# A nanobody against a Nonomuraea DUF3562 protein

A helical phenylalanine stood out in this site, touched by every CDR loop of the starting nanobody (VHH). It belonged to the target, a DUF3562 domain-containing protein from Nonomuraea, and lay in a hydrophobic patch bordered by charged side chains.

Target sequence: MAGEASEVFEKQARAQIRAELTSAYGADCTPEQVLEAIDRAWSRFDQVPVREFVPLLAARFAREELRRLMAGPPAPDSA

Starting binder sequence: ELQLVESGGGLVQAGGSLTVSCAASGSISSLPWIGWSRQAPGKERELVAEIFGADDISYADTVKGRFTISRDNAKNTLYLQMNSLKPEDTAMYYCAALKENSRTGLLSLYWGQGTQVTVSG

A model of the two together, with the target as the first chain:
Amino acid sequence: MAGEASEVFEKQARAQIRAELTSAYGADCTPEQVLEAIDRAWSRFDQVPVREFVPLLAARFAREELRRLMAGPPAPDSA
Amino acid sequence: ELQLVESGGGLVQAGGSLTVSCAASGSISSLPWIGWSRQAPGKERELVAEIFGADDISYADTVKGRFTISRDNAKNTLYLQMNSLKPEDTAMYYCAALKENSRTGLLSLYWGQGTQVTVSG
């Protein structure tokens, strides 16, 4: 069925994206941070009915979240 | 609901230039994402150029240095300037945008019908 086929497609795409982002950001981000960024990005598309673009766009949002985690606001130098 | 209408496609010789446009029915200045994708016959869809947030622009490696994305927020229009066109750039070009529900953070995806670009040579 279309919903089940799309879910399999997206699961496979998520796994590939996780591998790519872990390779790109693994020196600066934990595997858990990478996985959480992907999960948060994907969940924003829960209401999008046409799913074929979702992996492409979710990867962009996940990458941006990871870039922001690496850049994070500087801690105040109060310690 | 956001409507997107592409225009400006056509037949162009290899090495030539062409600009395609995407007219939006509403504001594009605050969208979290807007961009161009393309699909050639028998090939997978490819994200070509995008604006993430206000001004974070990126390009597919296959078009870097040749294509330029821009937008006119006052006219609610997105552009793709394509230079040094090659036969492999032949594709249907689609404008796409994400709109965010401010209450939930959930995204809605809108796309146009596409405009055909054919590069001969």

That phenylalanine was target F61. Numbering runs sequentially along each chain and follows no antibody scheme. Every structure, and every gain or loss of binding, was computed rather than measured. Each round edited the best design so far, called the current lead, and was compared with it.

## CDR3 and the hydrophobic patch

Round 1 combined F52E, G105F and L107M. Binder F52 had rested against target R60, F61 and E64. Binder G105 and L107 had both made backbone hydrogen bonds to target R44, and the leucine had also touched target R44, F45 and F61. In this variant, predicted recognition of the target was poorer than in the starting design. No reliable pose emerged to explain why.

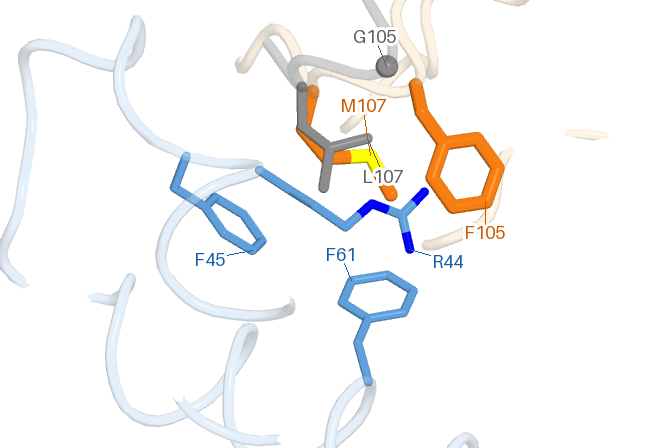
L107M and G105F near target R44, F45 and F61, with old side chains gray, new ones orange and target residues blue. Each close-up shows one of several predicted models, with close polar atoms joined by dashes; some don't hold up in repeat predictions, and the text doesn't count them.

Round 2 tried L106F and L107Q. Binder L106 had lain against target R44 and Q47, while its neighbor L107 reached target F45 and F61. With these edits, predicted affinity fell sharply, and the starting design remained the current lead. The complex could not be modelled with confidence, though a polar glutamine would plausibly be a poor partner for those aromatic rings.

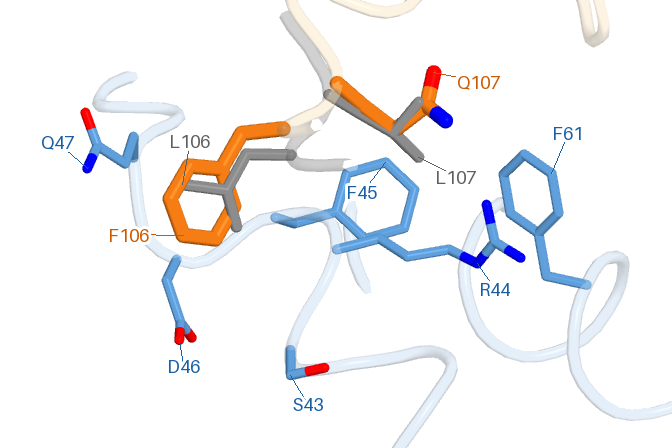
L107Q and L106F beside target R44, F45, Q47 and F61.

Round 3 paired W33M with L109Y. Binder W33, in CDR1, had touched target L57 and F61, and binder L109 had touched target V48, F53 and L57. Computed binding strength seemed higher than for the current lead, and both edits were carried forward. The tyrosine settled against target loop residues V48 and V50, whereas the methionine only grazed target L57, which binder L47 and F52 now reached. A broad ring covering the valines may have supplied the gain, but neither edit was tested alone.

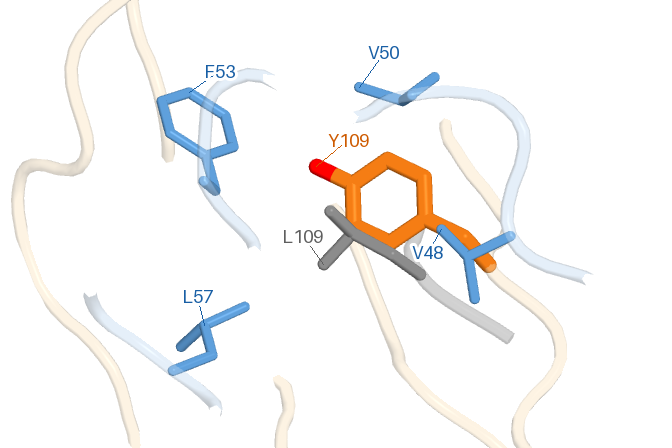
L109Y among target V48, V50, F53 and L57.

Round 4 introduced F52I and L107Y. In the current lead, binder F52 had contacted target L57, R60 and F61, and binder L107 had contacted target R44 and F45. In this variant, modelled recognition was far poorer. The tyrosine kept the backbone bond and reached target F61, but the isoleucine retained only target R60. Lost aromatic coverage at position 52, a poorly accommodated hydroxyl at 107, or both could have been responsible.

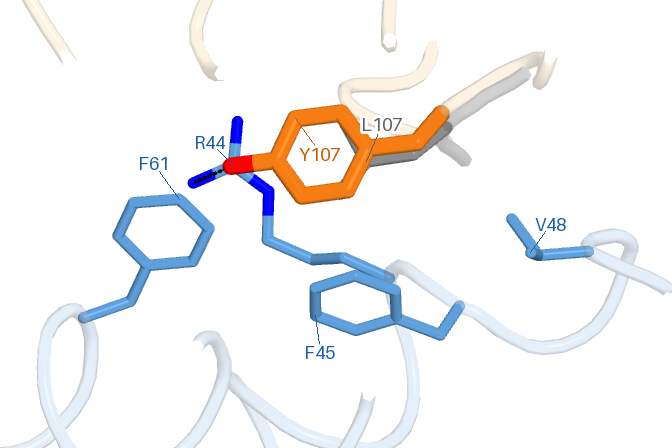
L107Y with target R44, F45, V48 and F61.

Round 5 made L106K and L107F, replacing the binder leucines that had touched target R44 and Q47, and R44 and F45, respectively. With this pair, predicted affinity rose, and the variant became the current lead. The lysine formed a salt bridge with target D46 and a hydrogen bond to the backbone of target S43. The phenylalanine kept the leucine's contacts and added target F61, while binder G105 regained its bond to target R44. Charge pairing at the rim and aromatic packing in the patch may both have helped.

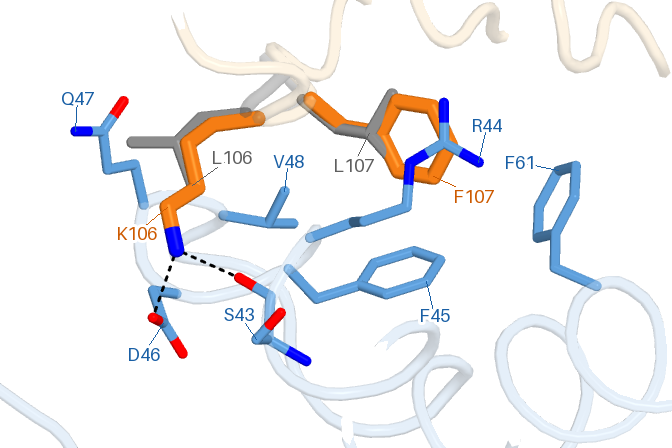
L107F and L106K alongside target S43, R44, F45, D46 and F61.

## CDR2, the charged helix and the valine loop

Round 6 brought together M33W, D56E and S58Y. Binder M33 and S58 had only brushed target L57 and R60, respectively, and binder D56 had paired with target R60 while sitting near the like-charged E64. Predicted binding strength seemed higher than for the current lead, and all three edits were kept.

The restored tryptophan pressed against target L57, and the tyrosine lay along target R60. The longer glutamate reached target R67 for a salt bridge, though it remained near E64, and binder E50 now paired with target R60. This suggested a better fit to the helix's arginines, without singling out any edit.

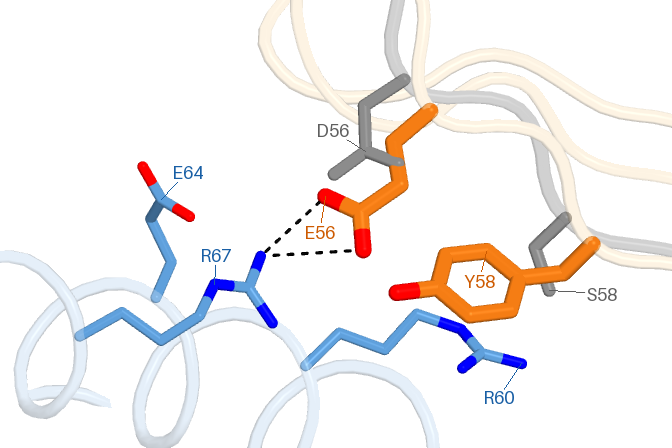
D56E and S58Y facing target R60, E64 and R67.

Round 7 applied E56D, Y58S and F107L, each a return to the starting residue. Binder E56 had paired with target R67, binder Y58 had covered target R60, and binder F107 had met target R44, F45 and F61. In this variant, predicted recognition was far poorer than in the current lead. The aspartate and serine scarcely reached target R60, and the bridge to R67 disappeared. The leucine kept the same partners as the phenylalanine, so the visible losses lay mainly in CDR2.

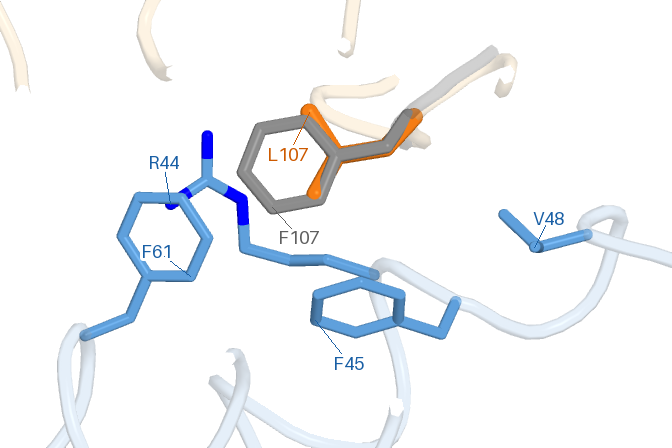
F107L against target R44, F45, V48 and F61.

Round 8 combined Y58S and Y109L. Binder Y58 had leaned on target R60, and binder Y109 on target V48 and V50. With these edits, computed affinity fell steeply. The serine made no lasting contact, and the leucine held only target V48. Both smaller side chains probably left surface uncovered that the rings had buried.

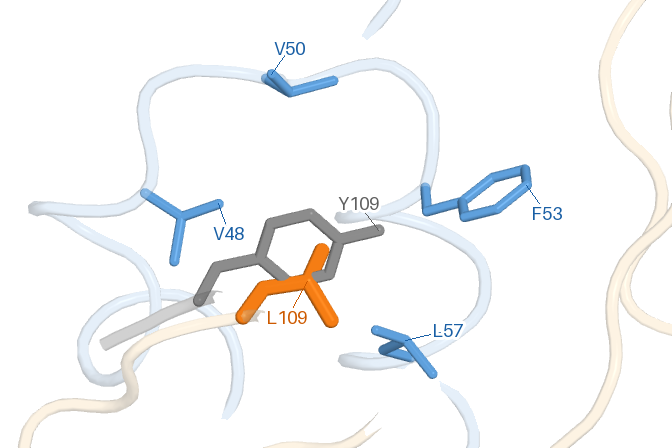
Y109L near target V48, V50, F53 and L57.

Round 9 tested Y58F, G105P and Y109V. The binder tyrosines had covered target R60 and the loop valines, and the glycine backbone had bonded to target R44. Modelled binding strength seemed lower than for the current lead. The phenylalanine and proline preserved their predecessors' contacts, but the new valine touched only target V48, and binder W111 moved from target V50 to F53. Uncovering V50 was a plausible cost, although the other edits could have contributed.

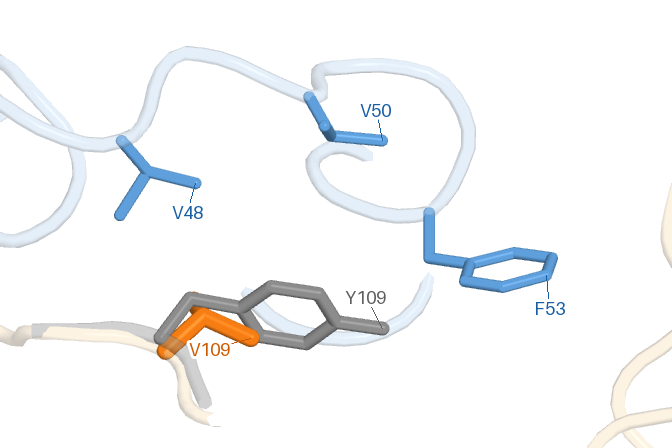
Y109V beside target V48, V50 and F53.

## Around target F45 and F61

Round 10 made E50F, E56Q and F107I. The binder glutamates had formed salt bridges with target R60 and R67, respectively, and binder F107 had sat against target R44, F45 and F61. In this variant, computed recognition was much poorer than in the current lead. The binder shifted, with the new phenylalanine on target L56, the glutamine hydrogen-bonded to target R60, and the isoleucine touching target V48 instead of F61. Losing both bridges, along with framework contacts to target F53 and L56, probably outweighed these additions.

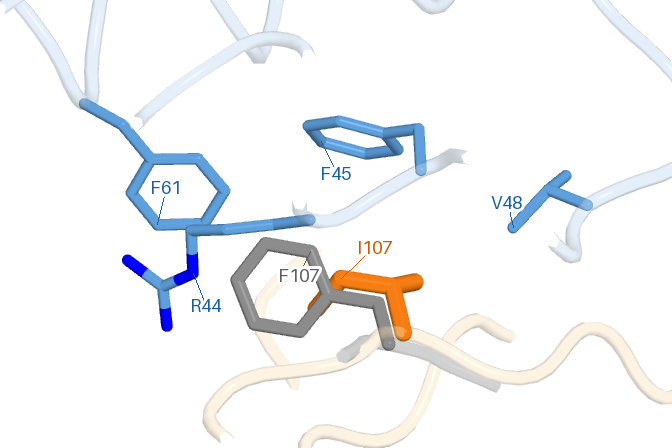
F107I among target R44, F45, V48 and F61.

Round 11 paired Y58S with F107L, replacing the binder rings on target R60 and on target R44, F45 and F61. With these edits, predicted affinity dropped a long way. The serine hydrogen-bonded to target R60 and the leucine kept the same partners, so the contacts explained little of so large a loss. Ring area may have mattered. Keeping binder E56, the only difference from round 7, did not rescue the pair.

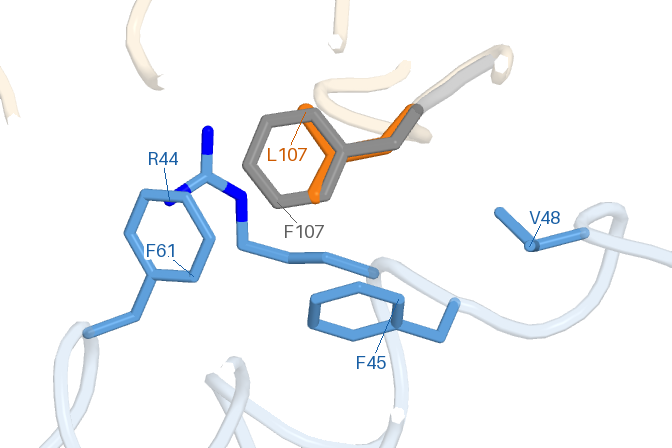
F107L next to target R44, F45, V48 and F61.

Round 12 tried Y58S, F107Y and Y109E. The old binder residues had covered, in order, target R60, the patch of R44, F45 and F61, and the loop valines. Predicted binding strength seemed far lower than for the current lead. No dependable pose was found, but making all three packing positions more polar may have raised the cost of burying them.

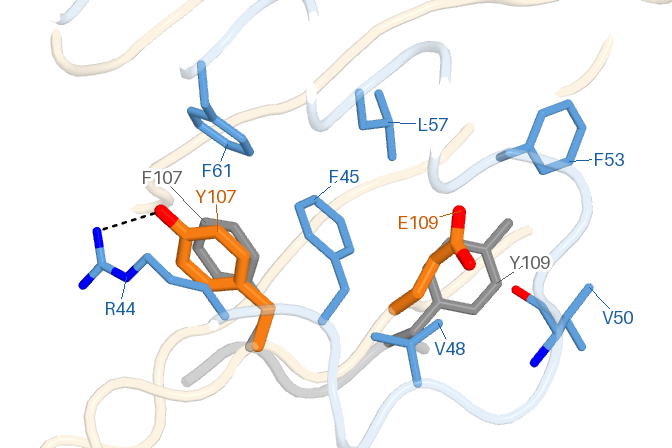
F107Y and Y109E with target R44, F45, V48, V50 and F61.

Round 13 introduced F52M and F107D. Both binder phenylalanines had touched target F61, the first also meeting target R60 and E64 and the second target R44 and F45. In this variant, predicted recognition was far poorer than in the current lead. The binder's placement was too uncertain to read contacts from, although an aspartate would be expected to pay heavily for shedding water beside aromatic rings.

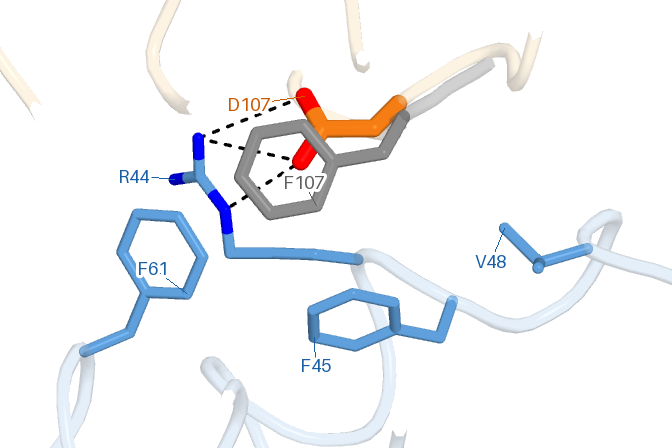
F107D near target R44, F45, V48 and F61.

Round 14 combined W33F and L98Y. Binder W33 had rested on target L57, and binder L98 on target F45 and F61. With these edits, modelled affinity fell sharply. The new phenylalanine touched target F53 and L57. The tyrosine left the leucine's partners for target V48, F53 and L57, and hydrogen-bonded to the backbone of target V50. The pose shifted and framework contacts were lost, suggesting that the larger residue at 98 fitted poorly in the leucine's place.

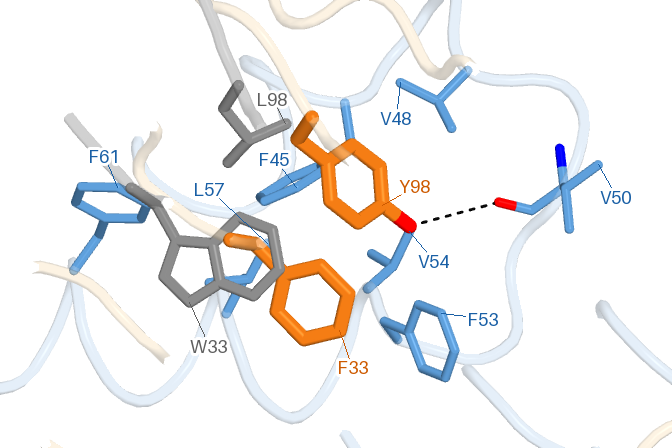
L98Y and W33F among target F45, V48, V50, F53, L57 and F61.

## Across the helix and loop

Round 15 applied F52E, K106S and Y109M. Binder F52 had covered target R60, F61 and E64, binder K106 had engaged target S43, R44 and D46, and binder Y109 had spanned target V48 and V50. Computed binding strength seemed much lower than for the current lead. The glutamate and serine made only glancing contacts, and the methionine held just target V48. Lost packing and the missing bridge to target D46 probably added together.

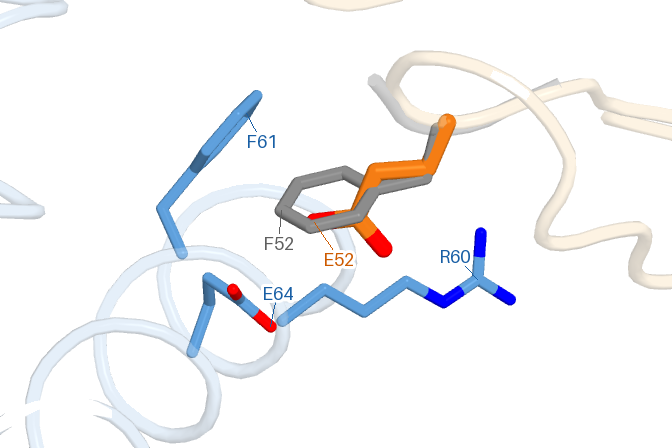
F52E facing target R60, F61 and E64.

Round 16 made Y58P and Y109E, replacing the binder tyrosines on target R60 and on target V48 and V50. In this variant, modelled recognition was poorer than in the current lead. Both new residues kept those partners, so the contacts offered no clear cause. Proline has less surface than tyrosine, and a carboxylate may have been ill suited to the valines.

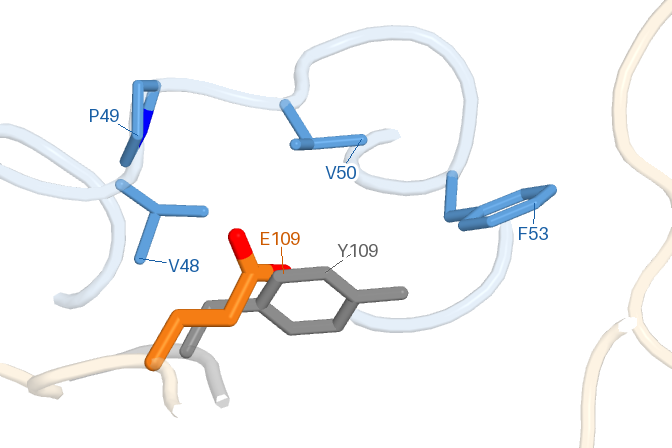
Y109E beside target V48, P49, V50 and F53.

Round 17 tested E56I and L98Y. Binder E56 had paired with target R67, and binder L98 had touched target F45 and F61. With these edits, predicted affinity fell far below that of the current lead. The isoleucine found no stable partner, while the tyrosine kept target F45 but exchanged F61 for V48 and L57. The lost salt bridge and the extra bulk at 98 were both plausible causes.

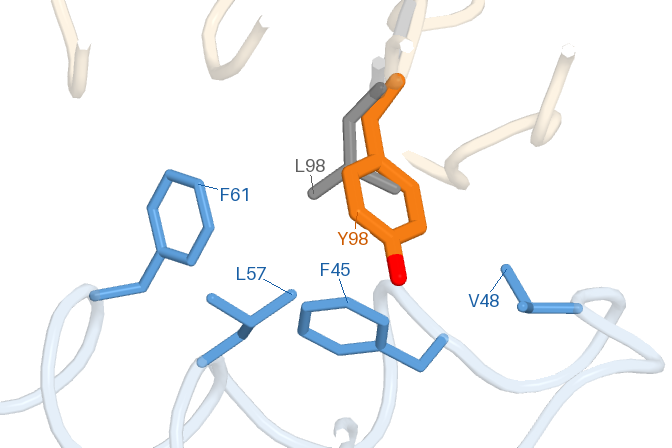
L98Y with target F45, V48, L57 and F61.

## The whole interface

The best design came from round 6 and carried D56E, S58Y, L106K, L107F and L109Y relative to the start. It was predicted to bind far better than the starting design, with a confidently modelled interface.

Final binder sequence: ELQLVESGGGLVQAGGSLTVSCAASGSISSLPWIGWSRQAPGKERELVAEIFGADEIYYADTVKGRFTISRDNAKNTLYLQMNSLKPEDTAMYYCAALKENSRTGKFSYYWGQGTQVTVSG

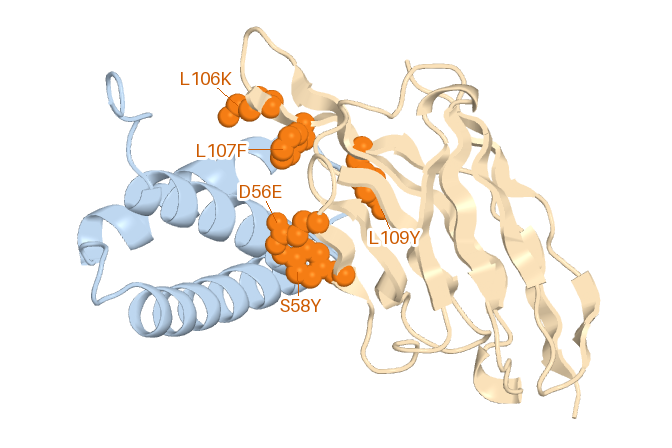
The final complex, with the target pale blue, the binder pale orange and side chains that differ from the start shown as orange spheres.

Because edits always came in groups, the preferences at single positions remained inferences. In the hydrophobic center, the predictions favored phenylalanine at binder 107 and leucine at 98 against target F45 and F61, with tryptophan at 33 on target L57. They also favored aromatic rings at binder 52 and 58 around target R60, and tyrosine at binder 109 across target V48 and V50.

At the rim, the predictions favored complementary charges: binder E50 with target R60, binder E56 with target R67, and binder K106 with target D46. The unedited binder E100 and the backbone at 105 and 107 held target R44 in the best design.

The predictions weighed against serine at binder 58, smaller or more polar residues at 107, non-aromatic residues at 52 or 109, and tyrosine at 98. They favored keeping the rings and the surrounding salt bridges together, without disturbing the framework's contacts with target F53 and L56.